The target is a PIN domain-containing protein from Rhodobacterales.

Target sequence: MTERVLLDACVLYPTLLRALLLSCARASLFTPLWSPRILAEWSHAAARSGPDEAALVAGEIAILRTAFPDAEITPPNTLTDTLSLPDADDRHVLAAALHGKADALLTANLKDFPTRTLTRHGLLRYEPDSFLCHLRAAPGTDALLLPQVQRAADVLGVTPRSVLKRARLPRLGKALFPG

Starting minibinder sequence: SNLKKKKKLNKRIKKATEKLGGKDKKELEKLQKENVVEFVKLADNVPLSEKSPESLEKQFEEVAEKLEKGEYTEENFTKLIILQFVVIKPVRIV

Modelled complex:
């Protein structure tokens, strides 16, 4: 039985982090969850850079929906309205996690999702670096991660460990490339 | 840096699309919108040997030359869109 993990928009927007997470999800290392509003936040952030970037993200979202047809959770507004977080505009993320019966919420915005609050709701809080390291406990995980890291490193012309540091995944970088 | 070179190439591609006349620009936008999933998949499957800044710049120069000759074909528009997507993805890698 795989963990059900709600993915915040901030972990979907960066290309490498998203590719690593989705490679693991495709291999059933965890069950991803999101909401229409989370996808819209990702799309909106990309659209600030122009219509071509909005088009790219629209295509990426369409591919995502096809690959994970059961991942999209629409929480009722009544649930969202009952929640308390440091930023009220983040309540929809927690609501999606609760409505979707997530085991955990994955976000880079740790201050916006205090562990104490999530624990009261029976939710673990993951951040990207430690979550990916956590998934490595399953045999074969590195074979899913390494090709994505190497592709990104080659595209940018930097070492694999350097690209992971730039992606704010330094613990993963040390684990995969200990030298 | 490859990222900096790709950002410069991205700007050149955007300028080339803005140079299209209104009718041809709308055709490009329609082709992109109607085939966006396929173009994302094609961009993802471009071989690494073709993704260096030097290779991408050469590919862009080849299609830009055809566009300057007035060759506003679906093939040339498709190439431009795929190049655009290939260049944009590294900009957001981190």
């Amino acid at each position: 039985m795989t963990e059900r993990v709600l993915l915040d928009a901030c972990v979907l927007y960066p290309t490498l982090l998203r590719a690593l997470l989705l490679s693991c999800a495709r291999a059933s290392l965890f069950t991803p969850l999101w909401s229409p509003r989370i996808l819209a936040e990702w799309s909106h952030a990309a659209a600030r850079s122009g219509p071509d970037e909005a088009a790219l993200v629209a295509g990426e979202i369409a591919i995502l929906r096809t690959a994970f047809p059961d991942a999209e959770i629409t929480p009722p507004n009544t649930l969202t309205d009952t929640l308390s977080l440091p930023d009220a505009d983040d309540r929809h993320v927690l609501a999606a996690a609760l409505h979707g019966k997530a085991d955990a919420l994955l976000t880079a915005n740790l201050k916006d999702f205090p562990t104490r609050t999530l624990t009261r709701h029976g939710l673990l809080r993951y951040e990207p670096d430690s979550f990916l390291c956590h998934l490595r406990a399953a045999p074969g995980t590195d074979a899913l991660l390494l090709p994505q890291v190497q592709r990104a490193a080659d595209v940018l012309g930097v070492t694999p460990r350097s690209v992971l540091k730039r992606a704010r995944l330094p613990r993963l970088g040390k684990a995969l490339f200990p030298g | 840096s490859n990222l900096k070179k790709k950002k410069k190439l991205n700007k050149r591609i955007k300028k080339a699309t803005e140079k299209l006349g209104g009718k041809d620009k709308k055709e490009l936008e329609k082709l992109q919108k109607e085939n966006v999933v396929e173009f994302v998949k094609l961009a993802d499957n471009v071989p690494l040997s073709e993704k260096s800044p030097e290779s991408l710049e050469k590919q862009f120069e080849e299609v830009a030359e055809k566009l300057e000759k007035g060759e506003y074909t679906e093939e040339n528009f498709t190439k431009l869109i795929i190049l655009q997507f290939v260049v944009i993805k590294p900009v957001r890698i981190v």

Every structure and binding outcome here is a computed prediction, and none has been measured.

True or false: compared with the starting design, L3K+V40T changes predicted binding very little. False; it deteriorates sharply. In the starting binder, Leu3 rests on the target's Leu156, and Val40, in the second helix, sits against the target's Leu56, Gly59 and Ile63. The variant cannot be placed reliably on the target. A charge and a hydroxyl probably suit these nonpolar surfaces poorly, though either swap could be responsible. The starting design remains the running best.

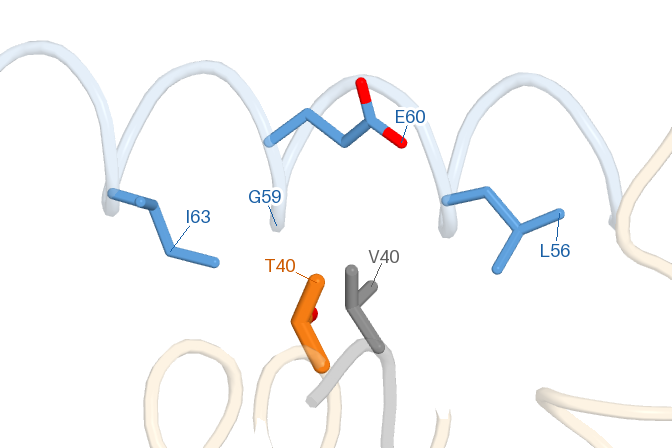
V40T beside target Leu56, Gly59, Glu60 and Ile63, with the old side chain gray, the new one orange and target residues blue. These views use one predicted model apiece and draw its polar contacts as dashes; the text follows the consensus of the predictions, so the two can differ.

Is the Q84H variant predicted to bind the target more strongly? No, it appears to bind far more weakly. Gln84, in the binder's fourth helix, only grazes the target's Asp52, yet with histidine there no dependable binding arrangement emerges. A rigid ring may fit less easily than a flexible amide, but so faint a contact does not explain so large a loss.

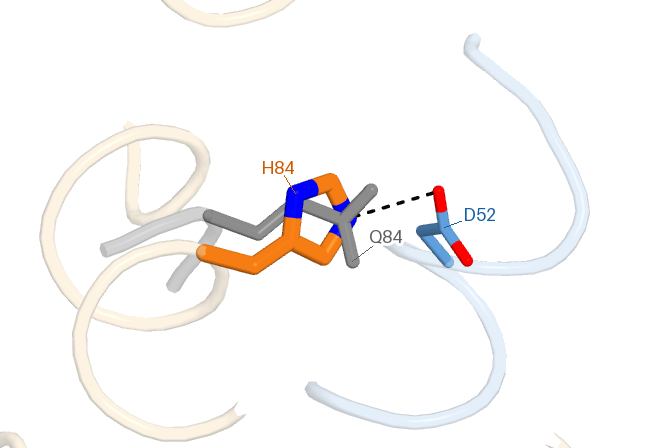
Q84H beside target Asp52.

What's the predicted effect of L48A+R92K on binding? Negative. Shortening the binder's loop residue Leu48 removes its contact with the target's Asp154. Lys92, like the arginine it replaces, lies against target Tyr13 and makes a backbone hydrogen bond with Thr15. It adds a hydrogen bond to target Ser49 and a salt bridge to Glu53, but the binder's Ile93 loses its backbone bond with target Leu16. The losses may outweigh the gains, and the pair is dropped.

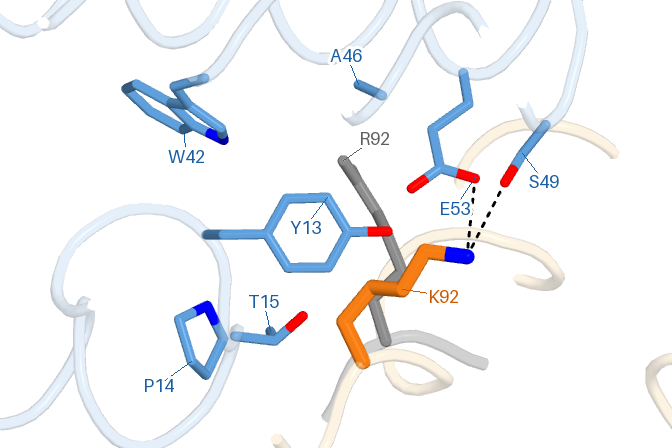
R92K among target residues including Tyr13, Thr15, Ser49 and Glu53.

Is this binder improved by Q84Y+R92N? It appears not; predicted binding worsens greatly. The binder's Gln84 originally brushes target Asp52, while its Arg92 engages target Tyr13 and Thr15. The variant gives no trustworthy complex to inspect. A second setback with a ring at binder position 84 suggests that rings fit badly there, although the loss of arginine's reach and charge could contribute.

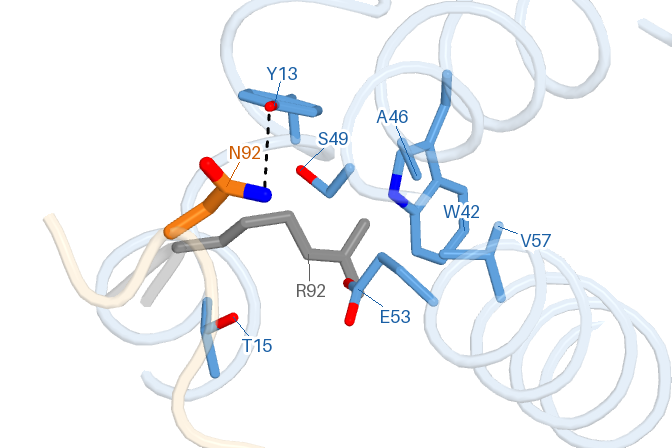
R92N among target residues including Tyr13, Thr15, Ser49 and Glu53.

True or false: compared with the running best, V94F makes little difference to predicted binding. False; it improves. Val94, the binder's last residue, touches the target's Arg166 and Ala167. Phenylalanine keeps both and also reaches target Leu156 and Val163. The larger ring probably buries a hydrophobic patch that valine is too short to cover. This variant becomes the running best.

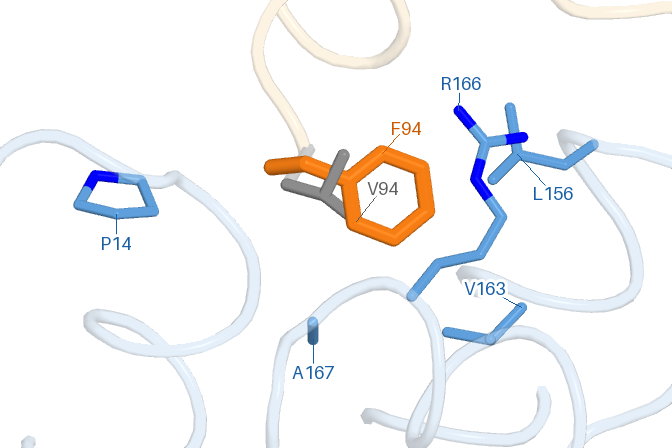
V94F with target Pro14, Leu156, Val163, Arg166 and Ala167.

Is the L3I+K41M variant predicted to bind more strongly? No, it appears to bind much more weakly. In the running best, Leu3 meets target Leu156 and Lys41 lies against target Ile63. Both replacements could in principle supply similar nonpolar contact, yet the variant has no convincing placement. Isoleucine's branching near the backbone is less favorable in a helix, and methionine removes a charge, but the contacts leave the cause open.

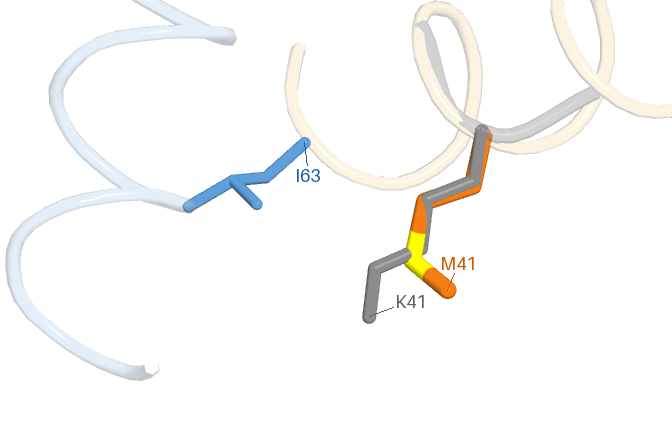
K41M beside target Ile63.

How does V37I+P90F affect predicted binding? Positively, and by a wide margin. The binder's Ile37 keeps valine's contact with target Ile63 and adds Ala62. Its Phe90 touches target Val155, as proline does, and adds Leu156. Elsewhere, binder Leu3 and Lys6 loosen their hold on that same target pair.

Added nonpolar contact may explain the gain, as may freeing the fourth helix from proline, which restricts the backbone and lacks an amide hydrogen. Neither swap can take sole credit here, and both join V94F in the running best.

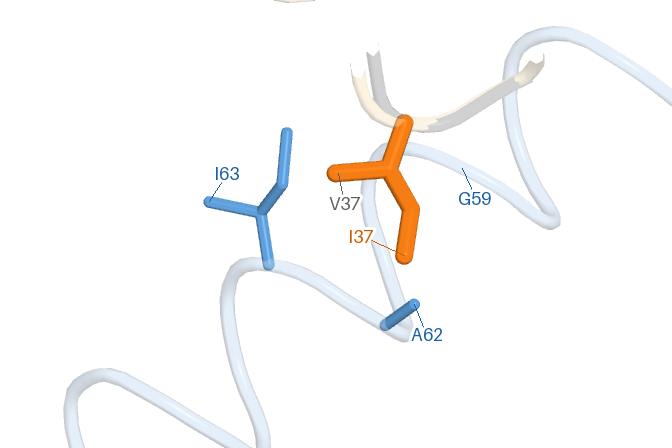
V37I with target Gly59, Ala62 and Ile63.

Does Q84R+I93Y improve this binder? It appears not; modelled binding worsens. The binder's Arg84 forms a salt bridge with target Asp52, which glutamine hardly reaches. Its Tyr93 retains isoleucine's contacts with target Leu16, Ala152 and Leu156 and adds Thr15. However, binder Lys14 loses its own bridge to Asp52, and binder Val40 slips off target Glu60. The new bridge may merely replace an old one, while the extra bulk may disturb the fit.

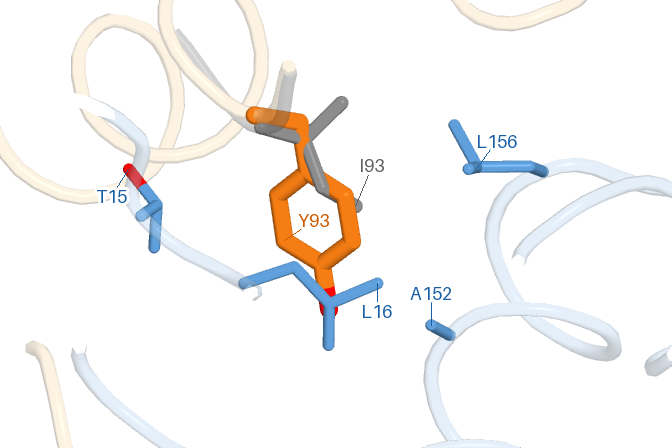
I93Y with target Thr15, Leu16, Ala152 and Leu156.

True or false: I88N+F94M leaves predicted binding close to that of the running best. False; it falls steeply. The binder's Ile88 lies across target Asp52, Glu53 and Leu56. Asparagine hydrogen-bonds to the first and touches the second, but gives up the leucine. Likewise, binder Met94 keeps target Val163, Arg166 and Ala167 but misses Leu156. Each swap lets go of a target leucine, and a new hydrogen bond probably cannot repay that lost hydrophobic contact.

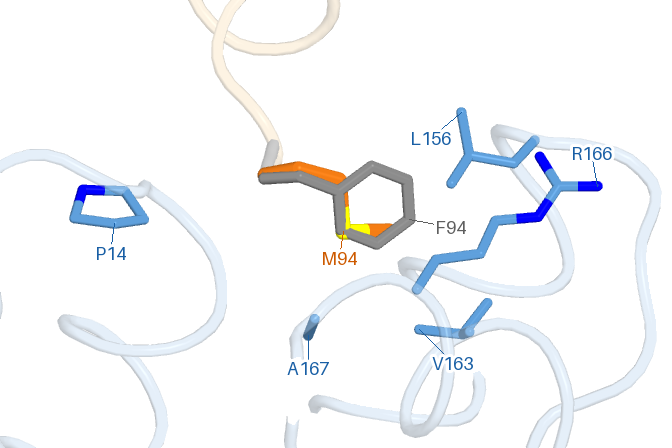
F94M with target Pro14, Leu156, Val163, Arg166 and Ala167.

Is the K6F+R92K variant expected to bind more strongly? Yes, it appears so. Lys6, in the binder's first helix, only skims target Val155, whereas phenylalanine settles on both Val155 and Leu156. Binder Lys92 gives up arginine's contact with target Tyr13 but retains the bonds to Thr15, Ser49 and Glu53. Binder Lys14 loses its salt bridges to target Asp52 and Glu53.

A ring plausibly suits the nonpolar patch better than a charge does, though its effect is not isolated. R92K has now appeared in both a loss and a gain, which shows how little a pair reveals about one member. Both swaps enter the running best.

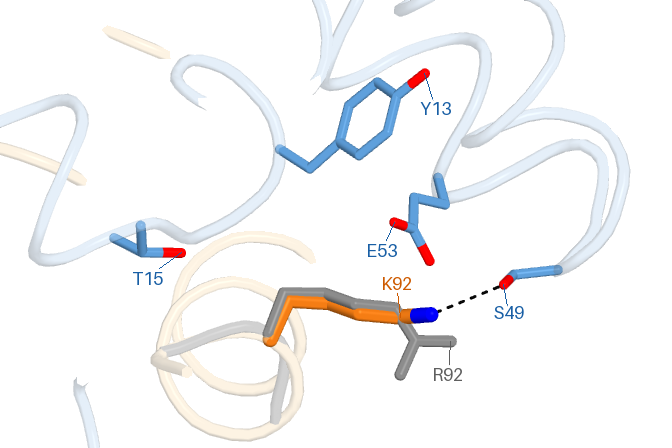
R92K with target Tyr13, Thr15, Ser49 and Glu53.

What's the effect of I37V on computed binding? Neutral. Restoring the binder's original valine loses target Ala62 and keeps Ile63. The extra contact therefore seems dispensable, which suggests that P90F supplies most of the earlier gain from V37I+P90F, although the binder has changed since. The running best keeps Ile37.

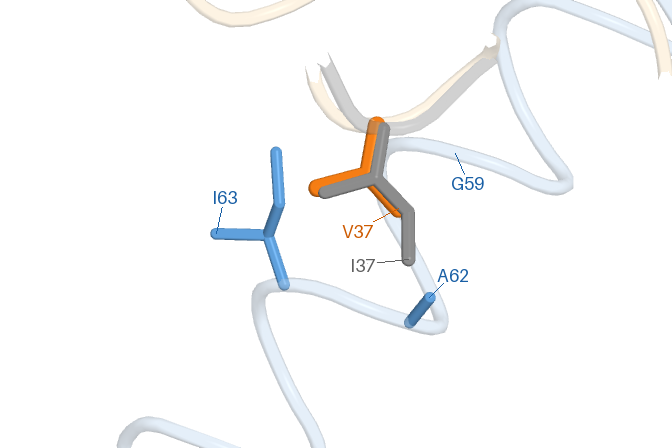
I37V with target Gly59, Ala62 and Ile63.

Is this binder improved by F85N+F90L? It appears not; predicted binding hardly changes. The binder's Phe85 covers target Ala55 and Leu56, and asparagine retains only Leu56. Its Leu90 meets target Val155 just as Phe90 now does. Nearby, binder Val36 picks up Ala55 and binder Lys89 picks up Leu56, which may compensate for the missing ring at position 85. Neither swap is kept.

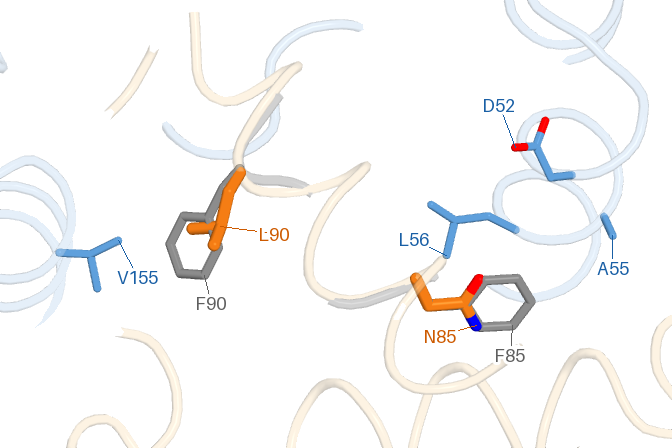
F85N+F90L with target Asp52, Ala55, Leu56 and Val155.

True or false: compared with the running best, Q84S+F90W changes predicted binding very little. True. The binder's Gln84 now rests against target Asp52, and the smaller serine hydrogen-bonds to it instead. Binder Trp90 extends beyond target Val155 to Ala152 and Leu156, but binder Lys92 loses its salt bridge with target Glu53. Gains and losses may cancel, and the running best stands.

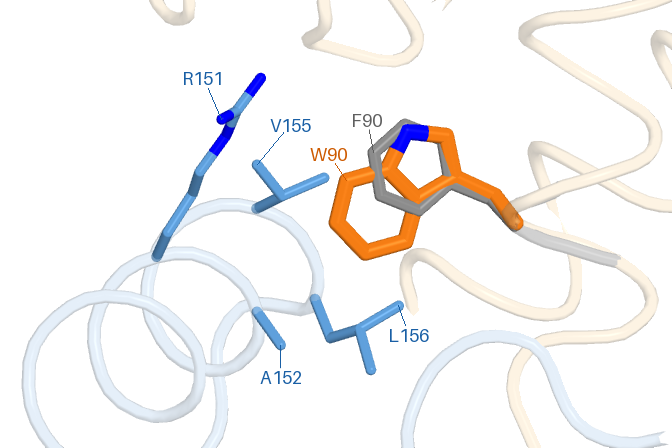
F90W with target Arg151, Ala152, Val155 and Leu156.

Is the L3Y+K92G variant predicted to bind more tightly? No, it appears comparable. Binder Tyr3 leans on target Leu156 and Arg166, which Leu3 now only brushes. Binder Gly92 forfeits lysine's links to target Ser49 and Glu53 but preserves the backbone hydrogen bonds to Thr15. Either the backbone matters most at position 92, or the tyrosine offsets the loss. The pair is not carried forward.

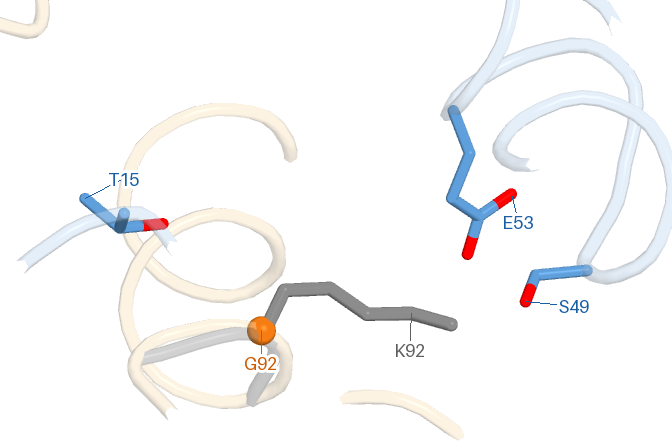
K92G with target Thr15, Ser49 and Glu53.

What effect is G22K+L48V predicted to have on binding? Neutral. Binder position 22 makes no lasting contact with the target as either glycine or lysine. In the binder's loop, Val48 touches target Arg151 just as Leu48 now does, so a somewhat smaller nonpolar side chain seems sufficient. The running best is unchanged.

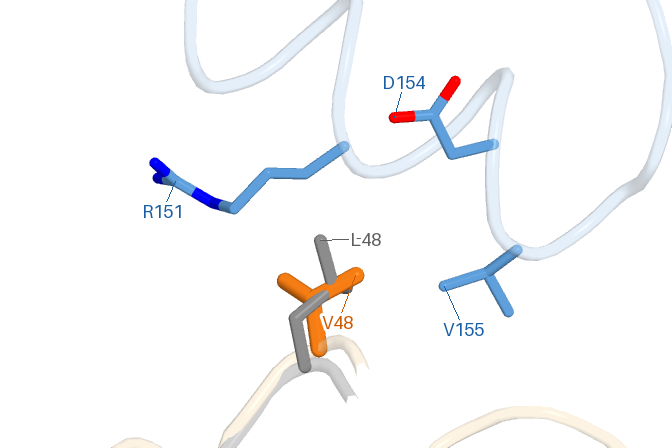
L48V with target Arg151, Asp154 and Val155.

Does K41E make this a better binder? It appears not; modelled binding stays about the same. The binder's Lys41 lies against target Ile63, while glutamate scarcely reaches it. Reversing the charge and loosening the contact cost little, so this position is probably peripheral. Lys41 stays.

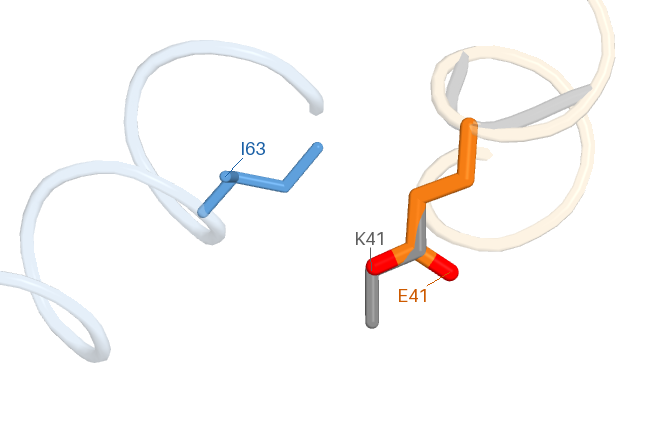
K41E beside target Ile63.

True or false: against the running best, K41A+F85A has little effect on predicted binding. False; it deteriorates. Binder Ala41 no longer holds target Ile63. Binder Ala85 loses phenylalanine's contact with target Ala55 and only grazes Leu56, which also loses the binder's Val40. Since K41E is tolerated, uncovering Leu56 is the likelier cause, though F85A is not tested alone. That reading also fits the neutral variant with Asn85, which still reaches this leucine.

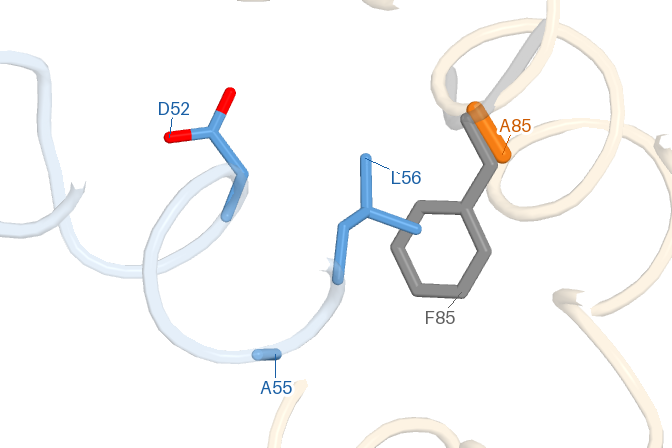
F85A with target Asp52, Ala55 and Leu56.

Is the F90L variant predicted to bind the target more strongly? No, it appears much the same. Either side chain at binder position 90 rests on target Val155, while a few contacts elsewhere trade places. Leucine, phenylalanine and tryptophan all appear in comparable designs, so replacing proline may matter more than supplying a ring. Phe90 is retained.

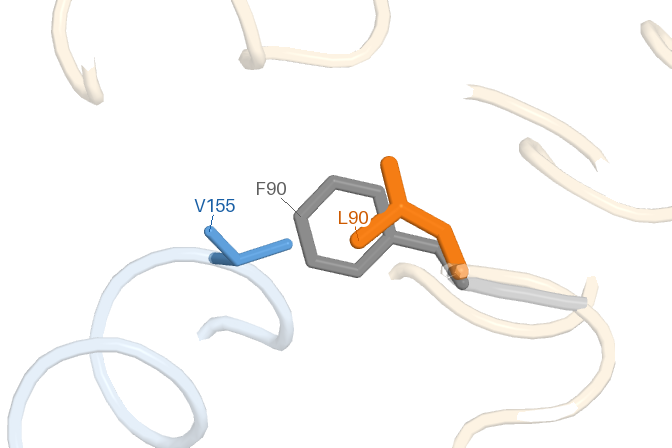
F90L beside target Val155.

The best design overall carries K6F+V37I+P90F+R92K+V94F. It is predicted to bind far better than the starting design, and its interface is modelled with confidence.

Final sequence: SNLKKFKKLNKRIKKATEKLGGKDKKELEKLQKENVIEFVKLADNVPLSEKSPESLEKQFEEVAEKLEKGEYTEENFTKLIILQFVVIKFVKIF

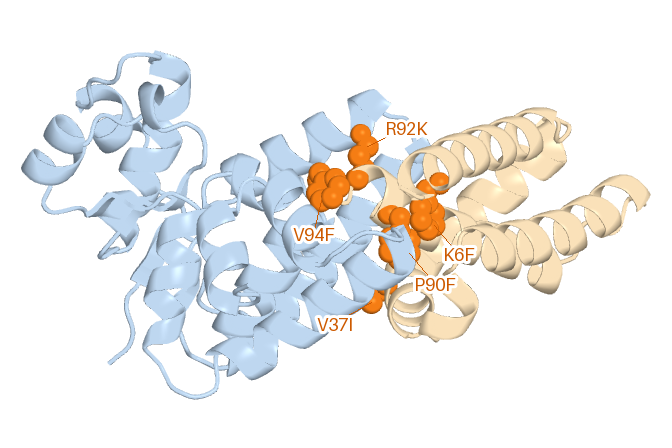
The final complex, with the target pale blue, the binder pale orange and the side chains that differ from the start as orange spheres.

The predictions favor a binder that covers two hydrophobic areas of this target. The first surrounds the target's Val155, Leu156 and Val163. Here the clearest evidence supports phenylalanine at binder position 94, along with a sizeable nonpolar residue in place of proline at 90 and, less certainly, phenylalanine at 6. The second runs along the target's Ala55, Leu56, Gly59 and Ile63. It is served by the binder's Val40, Phe85 and Ile88, with either valine or isoleucine at 37, and keeping Leu56 covered seems especially valuable.

The favored design also has backbone hydrogen bonds from binder positions 89, 92 and 93 to the target's Thr15 and Leu16, and salt bridges from binder Lys89 and Lys92 to target Glu60 and Glu53. The side chain at 92 appears more negotiable than its backbone.

The predictions argue against histidine at binder position 84, and probably other bulky residues there. They also disfavor polar replacements at 40 and 88, alanine at 85, and lysine or isoleucine at 3, although those warnings rest on paired swaps. Extra salt bridges and hydrogen bonds do not reliably improve predicted binding, so the nonpolar contacts and backbone pairing are the features to preserve first.